Designing a minibinder for a GIY-YIG nuclease family protein

How can a small protein cover a greasy patch that has charged groups all around it? Burying hydrocarbon is favorable, but taking water away from a charge is costly. That is the problem posed by this site on a GIY-YIG nuclease family protein from Bacillota, where one helix displays leucine, isoleucine and valine among acidic residues.

Target sequence: MKTSSERKRELREQYKLMRPDMGIFAVICKPNSRYYLETTENLRGAMNSTEFKLNAGMHPKKALQKDWSEFGSEEFEIRILEQIEPDDMDESRAGYEDDLALLKIVWIERLTGENIELY

Starting binder, 91 residues: MSPELYRLVARVLGGRVAELLFQLVGAYPRRPTRALLERVFRGIAQSGSPEEARRRMIASLEIVREAAKALKERSPRIEAIVEEALAVLRQ

Structure prediction before any mutation:
């Protein structure tokens, strides 16, 4: 029979494994090498939702939507750029908003330093 | 904040800005967050000119300020340091 301490540890591990991956992803227009950047607490969900909106003509970034519709989805790559590992002790999302904002700045600075245009 | 980054920021943006950014990094309790801040500041301090670094630092600190205001448990210390750094940079 497992101890109360061992059971509590196992539940925390299960909860940790259920949390979505968070970080920053890009939608990259191959013809012009232009990047759209988005940070999120749920990479899989946001990447799927973004592709759905673009295919439906409903993405809020109009310049990206225009290029997606004009060049076609096959001319784009949707790719994870970097992930953030959540802290085991942090059940709040408040600290991760700062991390995600800073992560976006890191990538903006890197890409613009490489002369890549952003949407 | 590493001593090398501090000296670079001081050379490019001035000693008062370097001091405020040092305080800002220290105001964040988690090491990964502090490391991300240092990555941001290093990228900006390596701009092609002090004027470009100044513009990029202002833009980045405005984003940091808005992120800090969006937190449920807001930090008056972080917000105050950011406001002071923005004020110095805009002089």
């Amino acid at each position: 029979m497992k101890t109360s301490s061992e059971r509590k540890r196992e539940l925390r591990e299960q909860y940790k494994l259920m949390r979505p991956d968070m970080g920053i992803f890009a939608v990259i227009c191959k013809p012009n090498s232009r990047y759209y950047l988005e940070t999120t607490e749920n990479l899989r969900g946001a990447m799927n939702s973004t592709e759905f909106k673009l295919n439906a003509g409903m993405h809020p970034k109009k310049a990206l939507q225009k290029d997606w519709s004009e060049f076609g989805s096959e001319e784009f790559e949707i790719r994870i750029l970097e992930q953030i590992e959540p802290d085991d002790m942090d059940e709040s999302r408040a600290g991760y908003e700062d991390d995600l904002a800073l992560l976006k700045i890191v990538w903006i600075e890197r890409l613009t330093g490489e002369n890549i245009e952003l949407y | 904040m590493s001593p090398e980054l501090y000296r670079l920021v001081a050379r490019v943006l001035g000693g008062r800005v370097a001091e405020l950014l040092f305080q800002l990094v220290g105001a964040y309790p988690r090491r990964p967050t502090r490391a991300l801040l240092e990555r941001v500041f290093r990228g900006i301090a390596q701009s092609g000119s002090p004027e470009e670094a100044r513009r990029r630092m202002i833009a980045s600190l405005e984003i940091v300020r808005e992120a800090a205001k969006a937190l449920k448990e807001r930090s008056p210390r972080i917000e105050a340091i950011v406001e002071e750094a923005l004020a110095v940079l805009r002089q």

Nothing here is measured experimentally; all structures and binding effects are computational predictions. Each mutant is made from the best design so far and compared with it, and its mutations are carried forward only if it does better.

True or false: L36E would boost the binder's predicted affinity?

Result: False; predicted affinity falls sharply. Leu36, in binder helix 3, rests against target Asp99, Leu102 and Leu103. The mutant has no reliable docked structure, but glutamate would probably bury a charge beside two leucines and another acid.

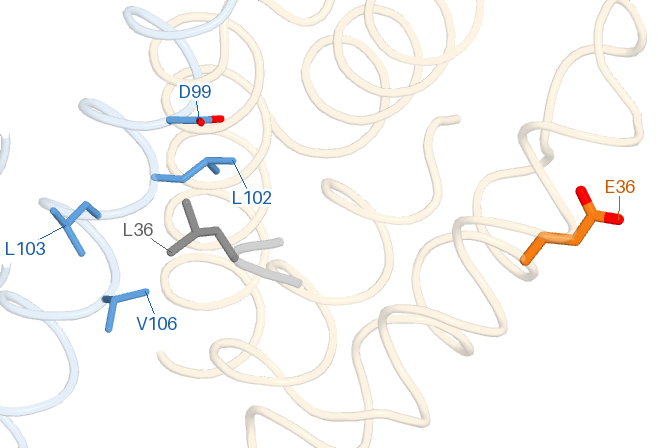
L36E overlaid on the earlier pose, with the old side chain gray, the new one orange, and target Asp99, Leu102, Leu103 and Val106 blue. The close-ups each come from a single predicted structure, whose polar contacts are dashed; only those that persist from model to model count as bonds in the text.

Which better describes R39K in the model: a stronger binder than the best design so far, or a weaker one?

Result: A weaker one, as modelled. Arg39 in binder helix 3 forms a salt bridge with target Glu82 and leans on Val106. Lysine keeps the Val106 contact but loses the bridge and sits near the target's positive Arg110. Arginine's reach seems to matter as well as its charge.

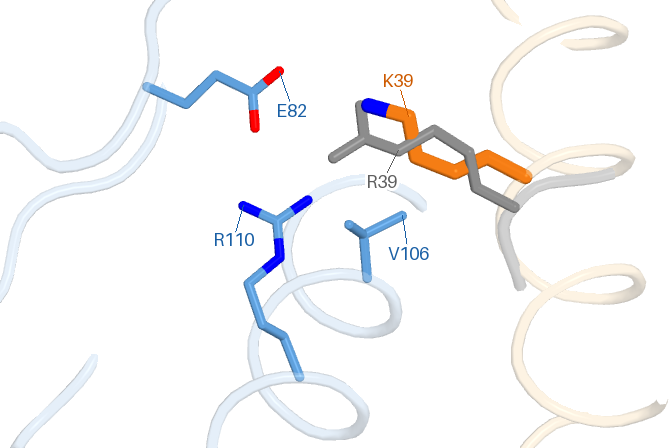
R39K with target Glu82, Val106 and Arg110.

Is predicted binding impaired by T33K?

Result: Yes, it is predicted to suffer. Thr33 in binder helix 3 hydrogen-bonds to target Asp99. Lysine still touches Asp99, but bonds instead to the target's Gly95 backbone and pairs with Asp98. Binder Ala67 replaces Tyr28 against Asp98, and binder Arg30 loses its salt bridge to Asp99. The gains apparently fail to repay the bonds lost at Asp99.

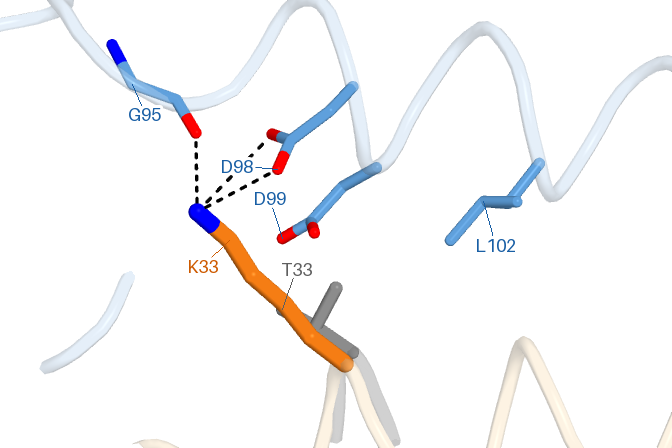
T33K with target Gly95, Asp98, Asp99 and Leu102.

Rate R30L with L36F: helps, hurts, or neutral?

Result: Hurts predicted binding badly. Arg30, in a binder loop, engages the target's Gly95 backbone, Tyr96 and Asp99. Leucine cannot supply its hydrogen bond or salt bridge, and phenylalanine may crowd the space that Leu36 fills. No dependable complex emerges, and the two effects cannot be separated.

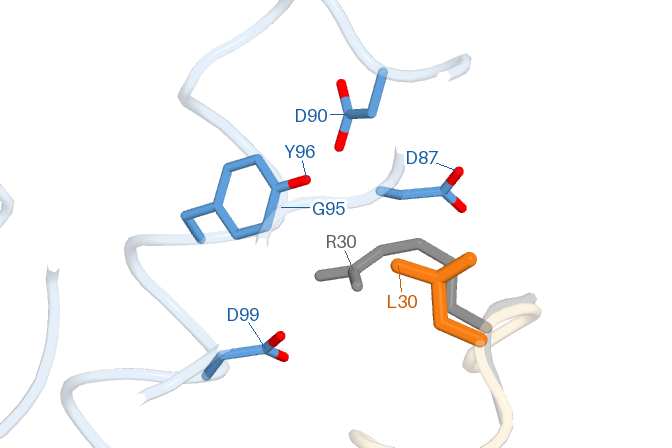
R30L overlaid on the earlier pose, with target Asp87, Asp90, Gly95, Tyr96 and Asp99.

True or false: V40N would raise computed affinity?

Result: False; computed affinity goes down. Val40 in binder helix 3 sits against target Ile105, whereas asparagine only grazes Ile105, Val106 and Glu109. Binder Arg30 gains a bridge to target Asp90, while Tyr28 leaves target Asp98. A polar amide likely suits this greasy spot poorly.

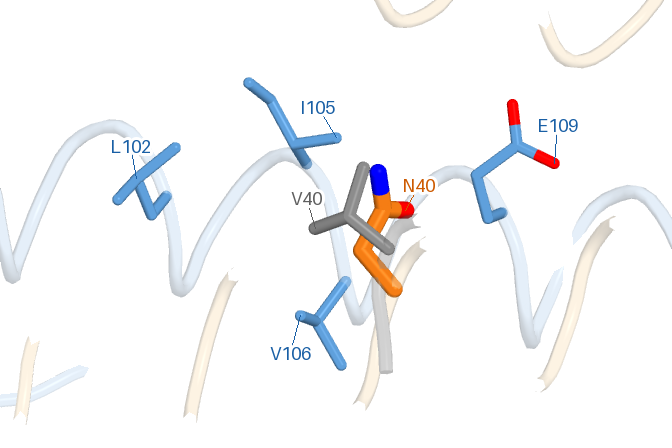
V40N with target Leu102, Ile105, Val106 and Glu109.

Is the mutant carrying R56H and S60M expected to be a stronger binder or a weaker one?

Result: A far weaker one, by prediction. In binder helix 4, Arg56 pairs with target Glu109 and Ser60 touches target Ile105. The mutant cannot be placed with confidence. Shorter, mostly neutral histidine probably forfeits the salt bridge, though methionine's bulk could contribute.

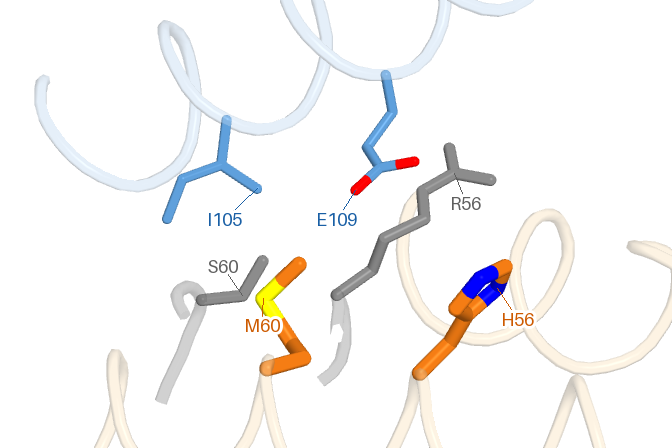
R56H and S60M with target Ile105 and Glu109.

Is modelled binding impaired by R39Y with A70M?

Result: Yes, modelled binding weakens. Tyrosine lacks the charge that binder Arg39 offers target Glu82, while Ala70 in binder helix 4 only brushes target Glu97 to begin with. Losing the bridge is a plausible cause, but the mutant's placement is uncertain and neither mutation is tested alone.

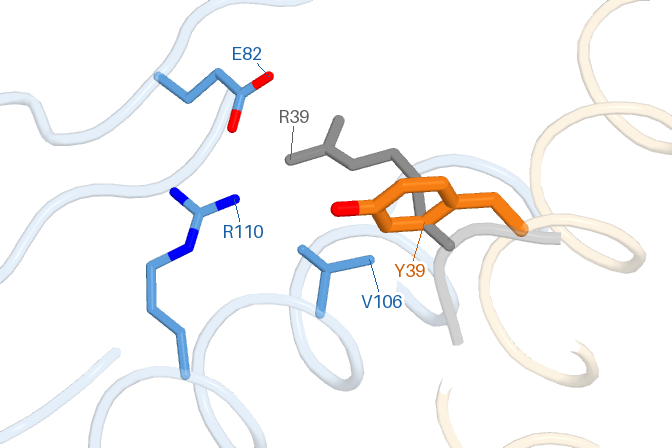
R39Y with target Glu82, Val106 and Arg110.

Rate L36K: helps, hurts, or neutral?

Result: Hurts predicted binding. No trustworthy pose shows where lysine goes. Since both charges do worse than leucine, the patch around target Leu102 and Leu103 appears to prefer a nonpolar partner. Lysine may cost less than glutamate because target Asp99 is nearby.

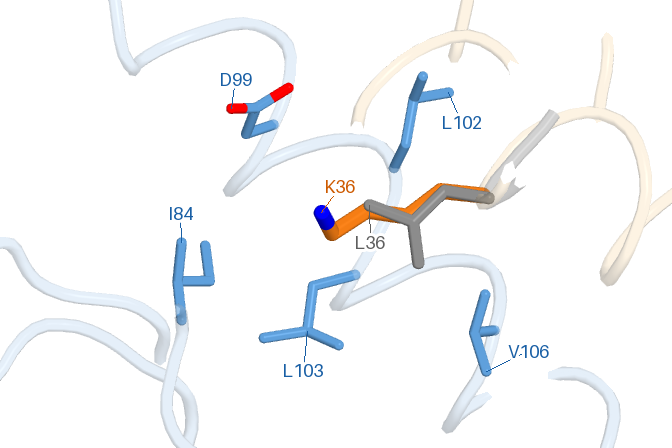
L36K with target Ile84, Asp99, Leu102, Leu103 and Val106.

True or false: R56F would boost predicted affinity?

Result: False; predicted affinity drops steeply. Phenylalanine cannot reproduce the salt bridge from binder Arg56 to target Glu109. The mutant's contacts are unresolved, but this single mutation suggests that the charge pair matters greatly.

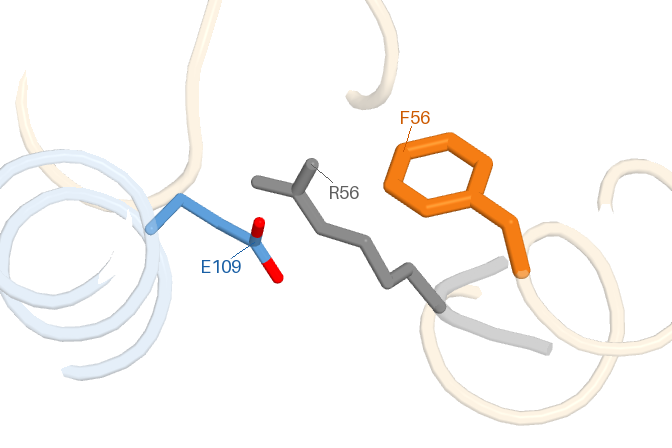
R56F overlaid on the earlier pose, with target Glu109.

Which better describes P32G in the model: a stronger binder or a weaker one?

Result: A much stronger predicted binder, and now the best design so far. Pro32, near the start of binder helix 3, has no steady target contact, and glycine merely skims target Asp99, so contacts do not explain the gain. Removing proline's rigid ring may let neighboring residues settle better.

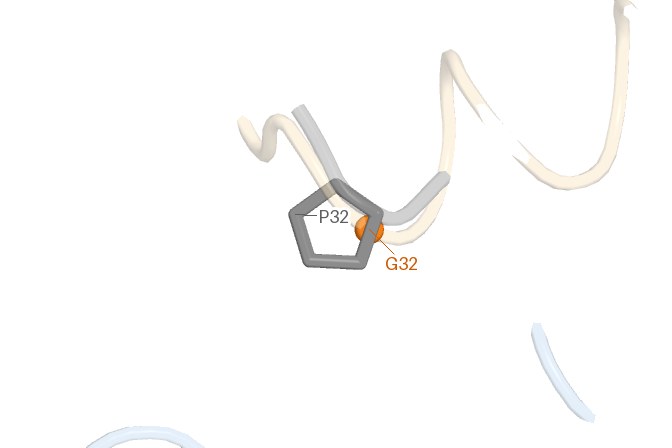
P32G, with no target residue close enough to be drawn.

Is computed binding impaired by T33H?

Result: Yes, computed binding declines. Like threonine, histidine hydrogen-bonds to target Asp99, and it adds contacts with Asp98 and Leu102. Binder Val40 gains target Val106, and Ser60 trades target Ile105 for a hydrogen bond to Glu109. These contacts do not readily explain the decline; the ring may be too bulky here.

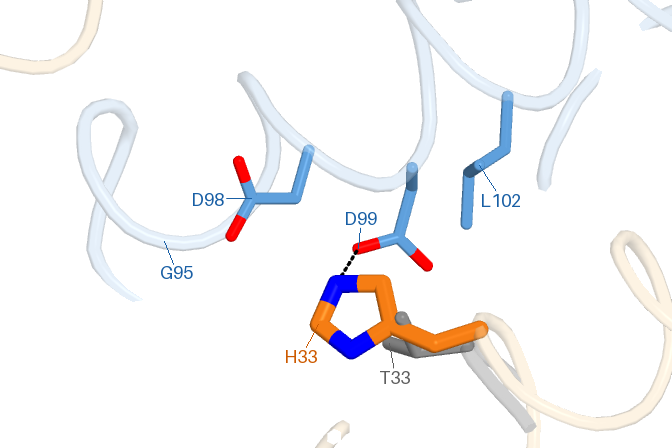
T33H with target Gly95, Asp98, Asp99 and Leu102.

Rate V40E: helps, hurts, or neutral?

Result: Hurts predicted binding severely. Binder Val40 now nestles against target Leu102 and Ile105. Glutamate gives this up and lies near target Glu109, where repulsion is likely. Binder Arg39 and Ser60 also lose their respective contacts with target Val106 and Ile105. As with asparagine, a polar group seems out of place.

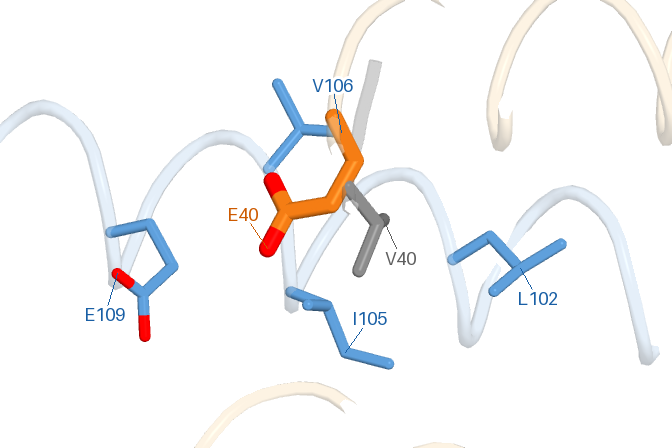
V40E with target Leu102, Ile105, Val106 and Glu109.

True or false: P3E with T33S would raise modelled affinity?

Result: True; modelled affinity goes up, and both mutations are kept. Position 3, in binder helix 1, makes no lasting target contact either way. Ser33 retains the hydrogen bond to target Asp99 and adds one from its own backbone. Binder Tyr28 reaches target Leu102, and Leu36 and Val40 reach target Val106, although Ser60 leaves target Ile105. The smaller serine may permit a closer fit, but its share of the gain is not isolated.

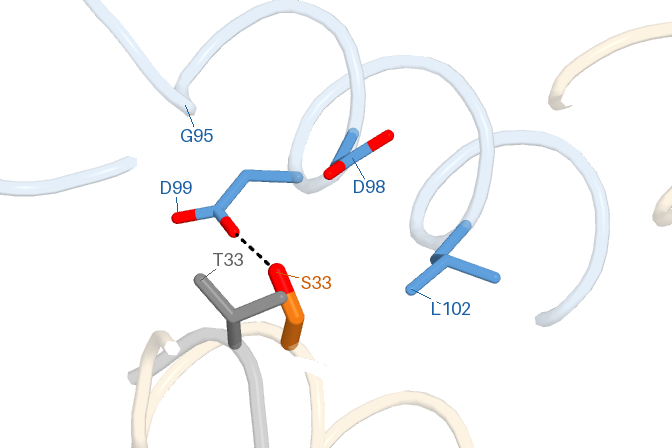
T33S with target Gly95, Asp98, Asp99 and Leu102.

Does Y28Q with L37E give a stronger predicted binder or a weaker one?

Result: A weaker one, by prediction. Tyr28, in a binder loop, lies against target Asp98 and Leu102, and Leu37 in binder helix 3 lightly touches Leu102. Neither replacement holds a contact, and the binder docks differently. Uncovering Leu102 may be the cost, through either mutation or both.

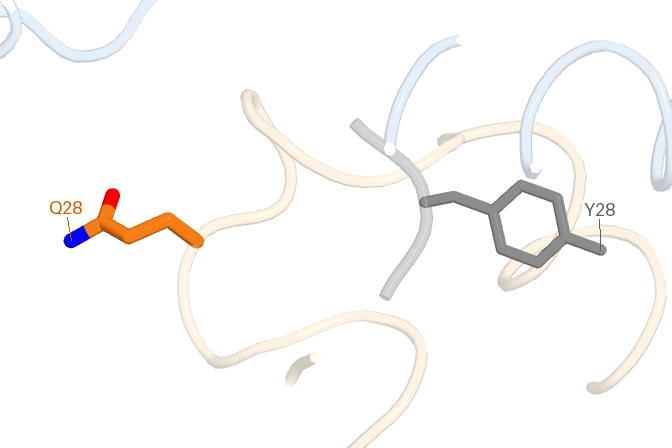
Y28Q with the old binder overlaid on the new pose and no target residue near enough to draw.

Is predicted binding impaired by G32D?

Result: Yes, it is predicted to weaken. Where binder Gly32 just grazes target Asp99, aspartate sets one negative charge beside another. Binder Arg30 also loses a salt bridge to target Asp87. Repulsion from this acidic stretch is the likely reason.

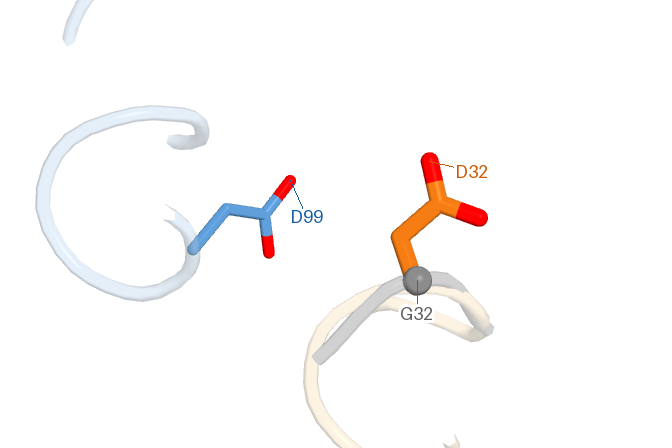
G32D with target Asp99.

Rate L36A with R56E: helps, hurts, or neutral?

Result: Hurts computed binding greatly. Alanine is probably too short to cover target Asp99, Leu102, Leu103 and Val106 as binder Leu36 does, and Glu56 would face target Glu109 with a like charge. No convincing pose is found, and either mutation could be responsible.

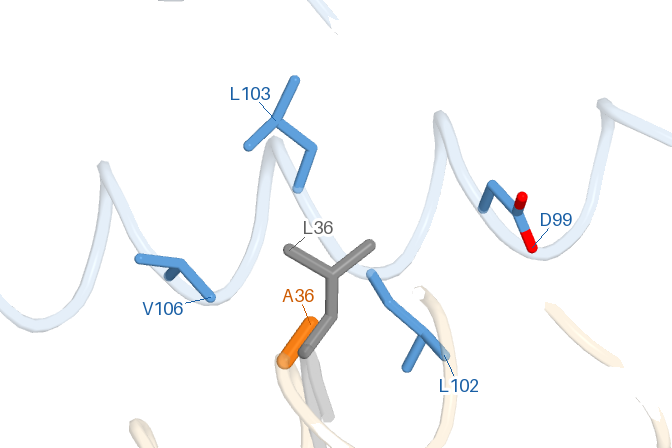
L36A with target Asp99, Leu102, Leu103 and Val106.

True or false: L71R would boost predicted affinity?

Result: True; predicted affinity rises, and the mutation is kept. Leu71, in a binder loop, lies against target Glu97 and Asp98. Arginine preserves the Glu97 contact and forms a salt bridge with Asp98, plausibly a better match for two acids than plain hydrocarbon.

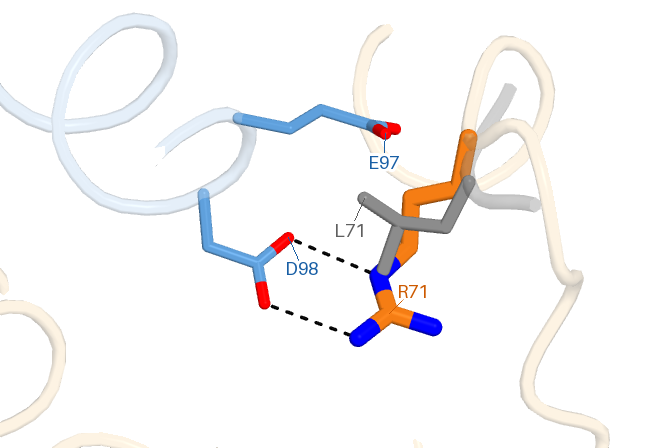
L71R with target Glu97 and Asp98.

The best design overall carries P3E, P32G, T33S and L71R. It is predicted to bind far better than the starting design, and its interface is modelled with confidence.

Final sequence: MSEELYRLVARVLGGRVAELLFQLVGAYPRRGSRALLERVFRGIAQSGSPEEARRRMIASLEIVREAAKARKERSPRIEAIVEEALAVLRQ

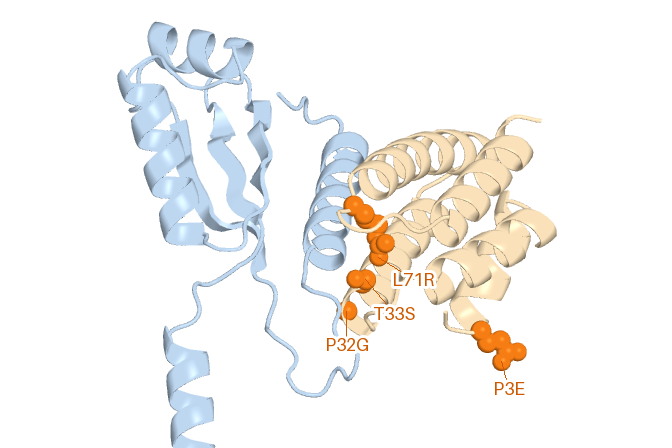
The final complex, with the target pale blue, the binder pale orange, and side chains that differ from the start as orange spheres.

What does this target want from a binder? The predictions favor a nonpolar center bordered by positive charge. Binder Leu36, Leu37 and Val40, supported by Tyr28, Ile63 and Val64, cover the target's Leu102, Leu103, Ile105 and Val106. Around them, binder arginines meet target acids: Arg30 with Asp90 and Asp99, Arg31 with Asp87, Arg39 with Glu82, Arg56 with Glu109, and Arg71 with Asp98. Near target Asp99, the models prefer small residues, with glycine at binder position 32 and a short hydroxyl side chain at 33.

On the binder, the predictions argue against charge at 36, polar or acidic groups at 40, proline or aspartate at 32, large side chains at 33, and giving up Arg56 or Arg39, the latter even for lysine.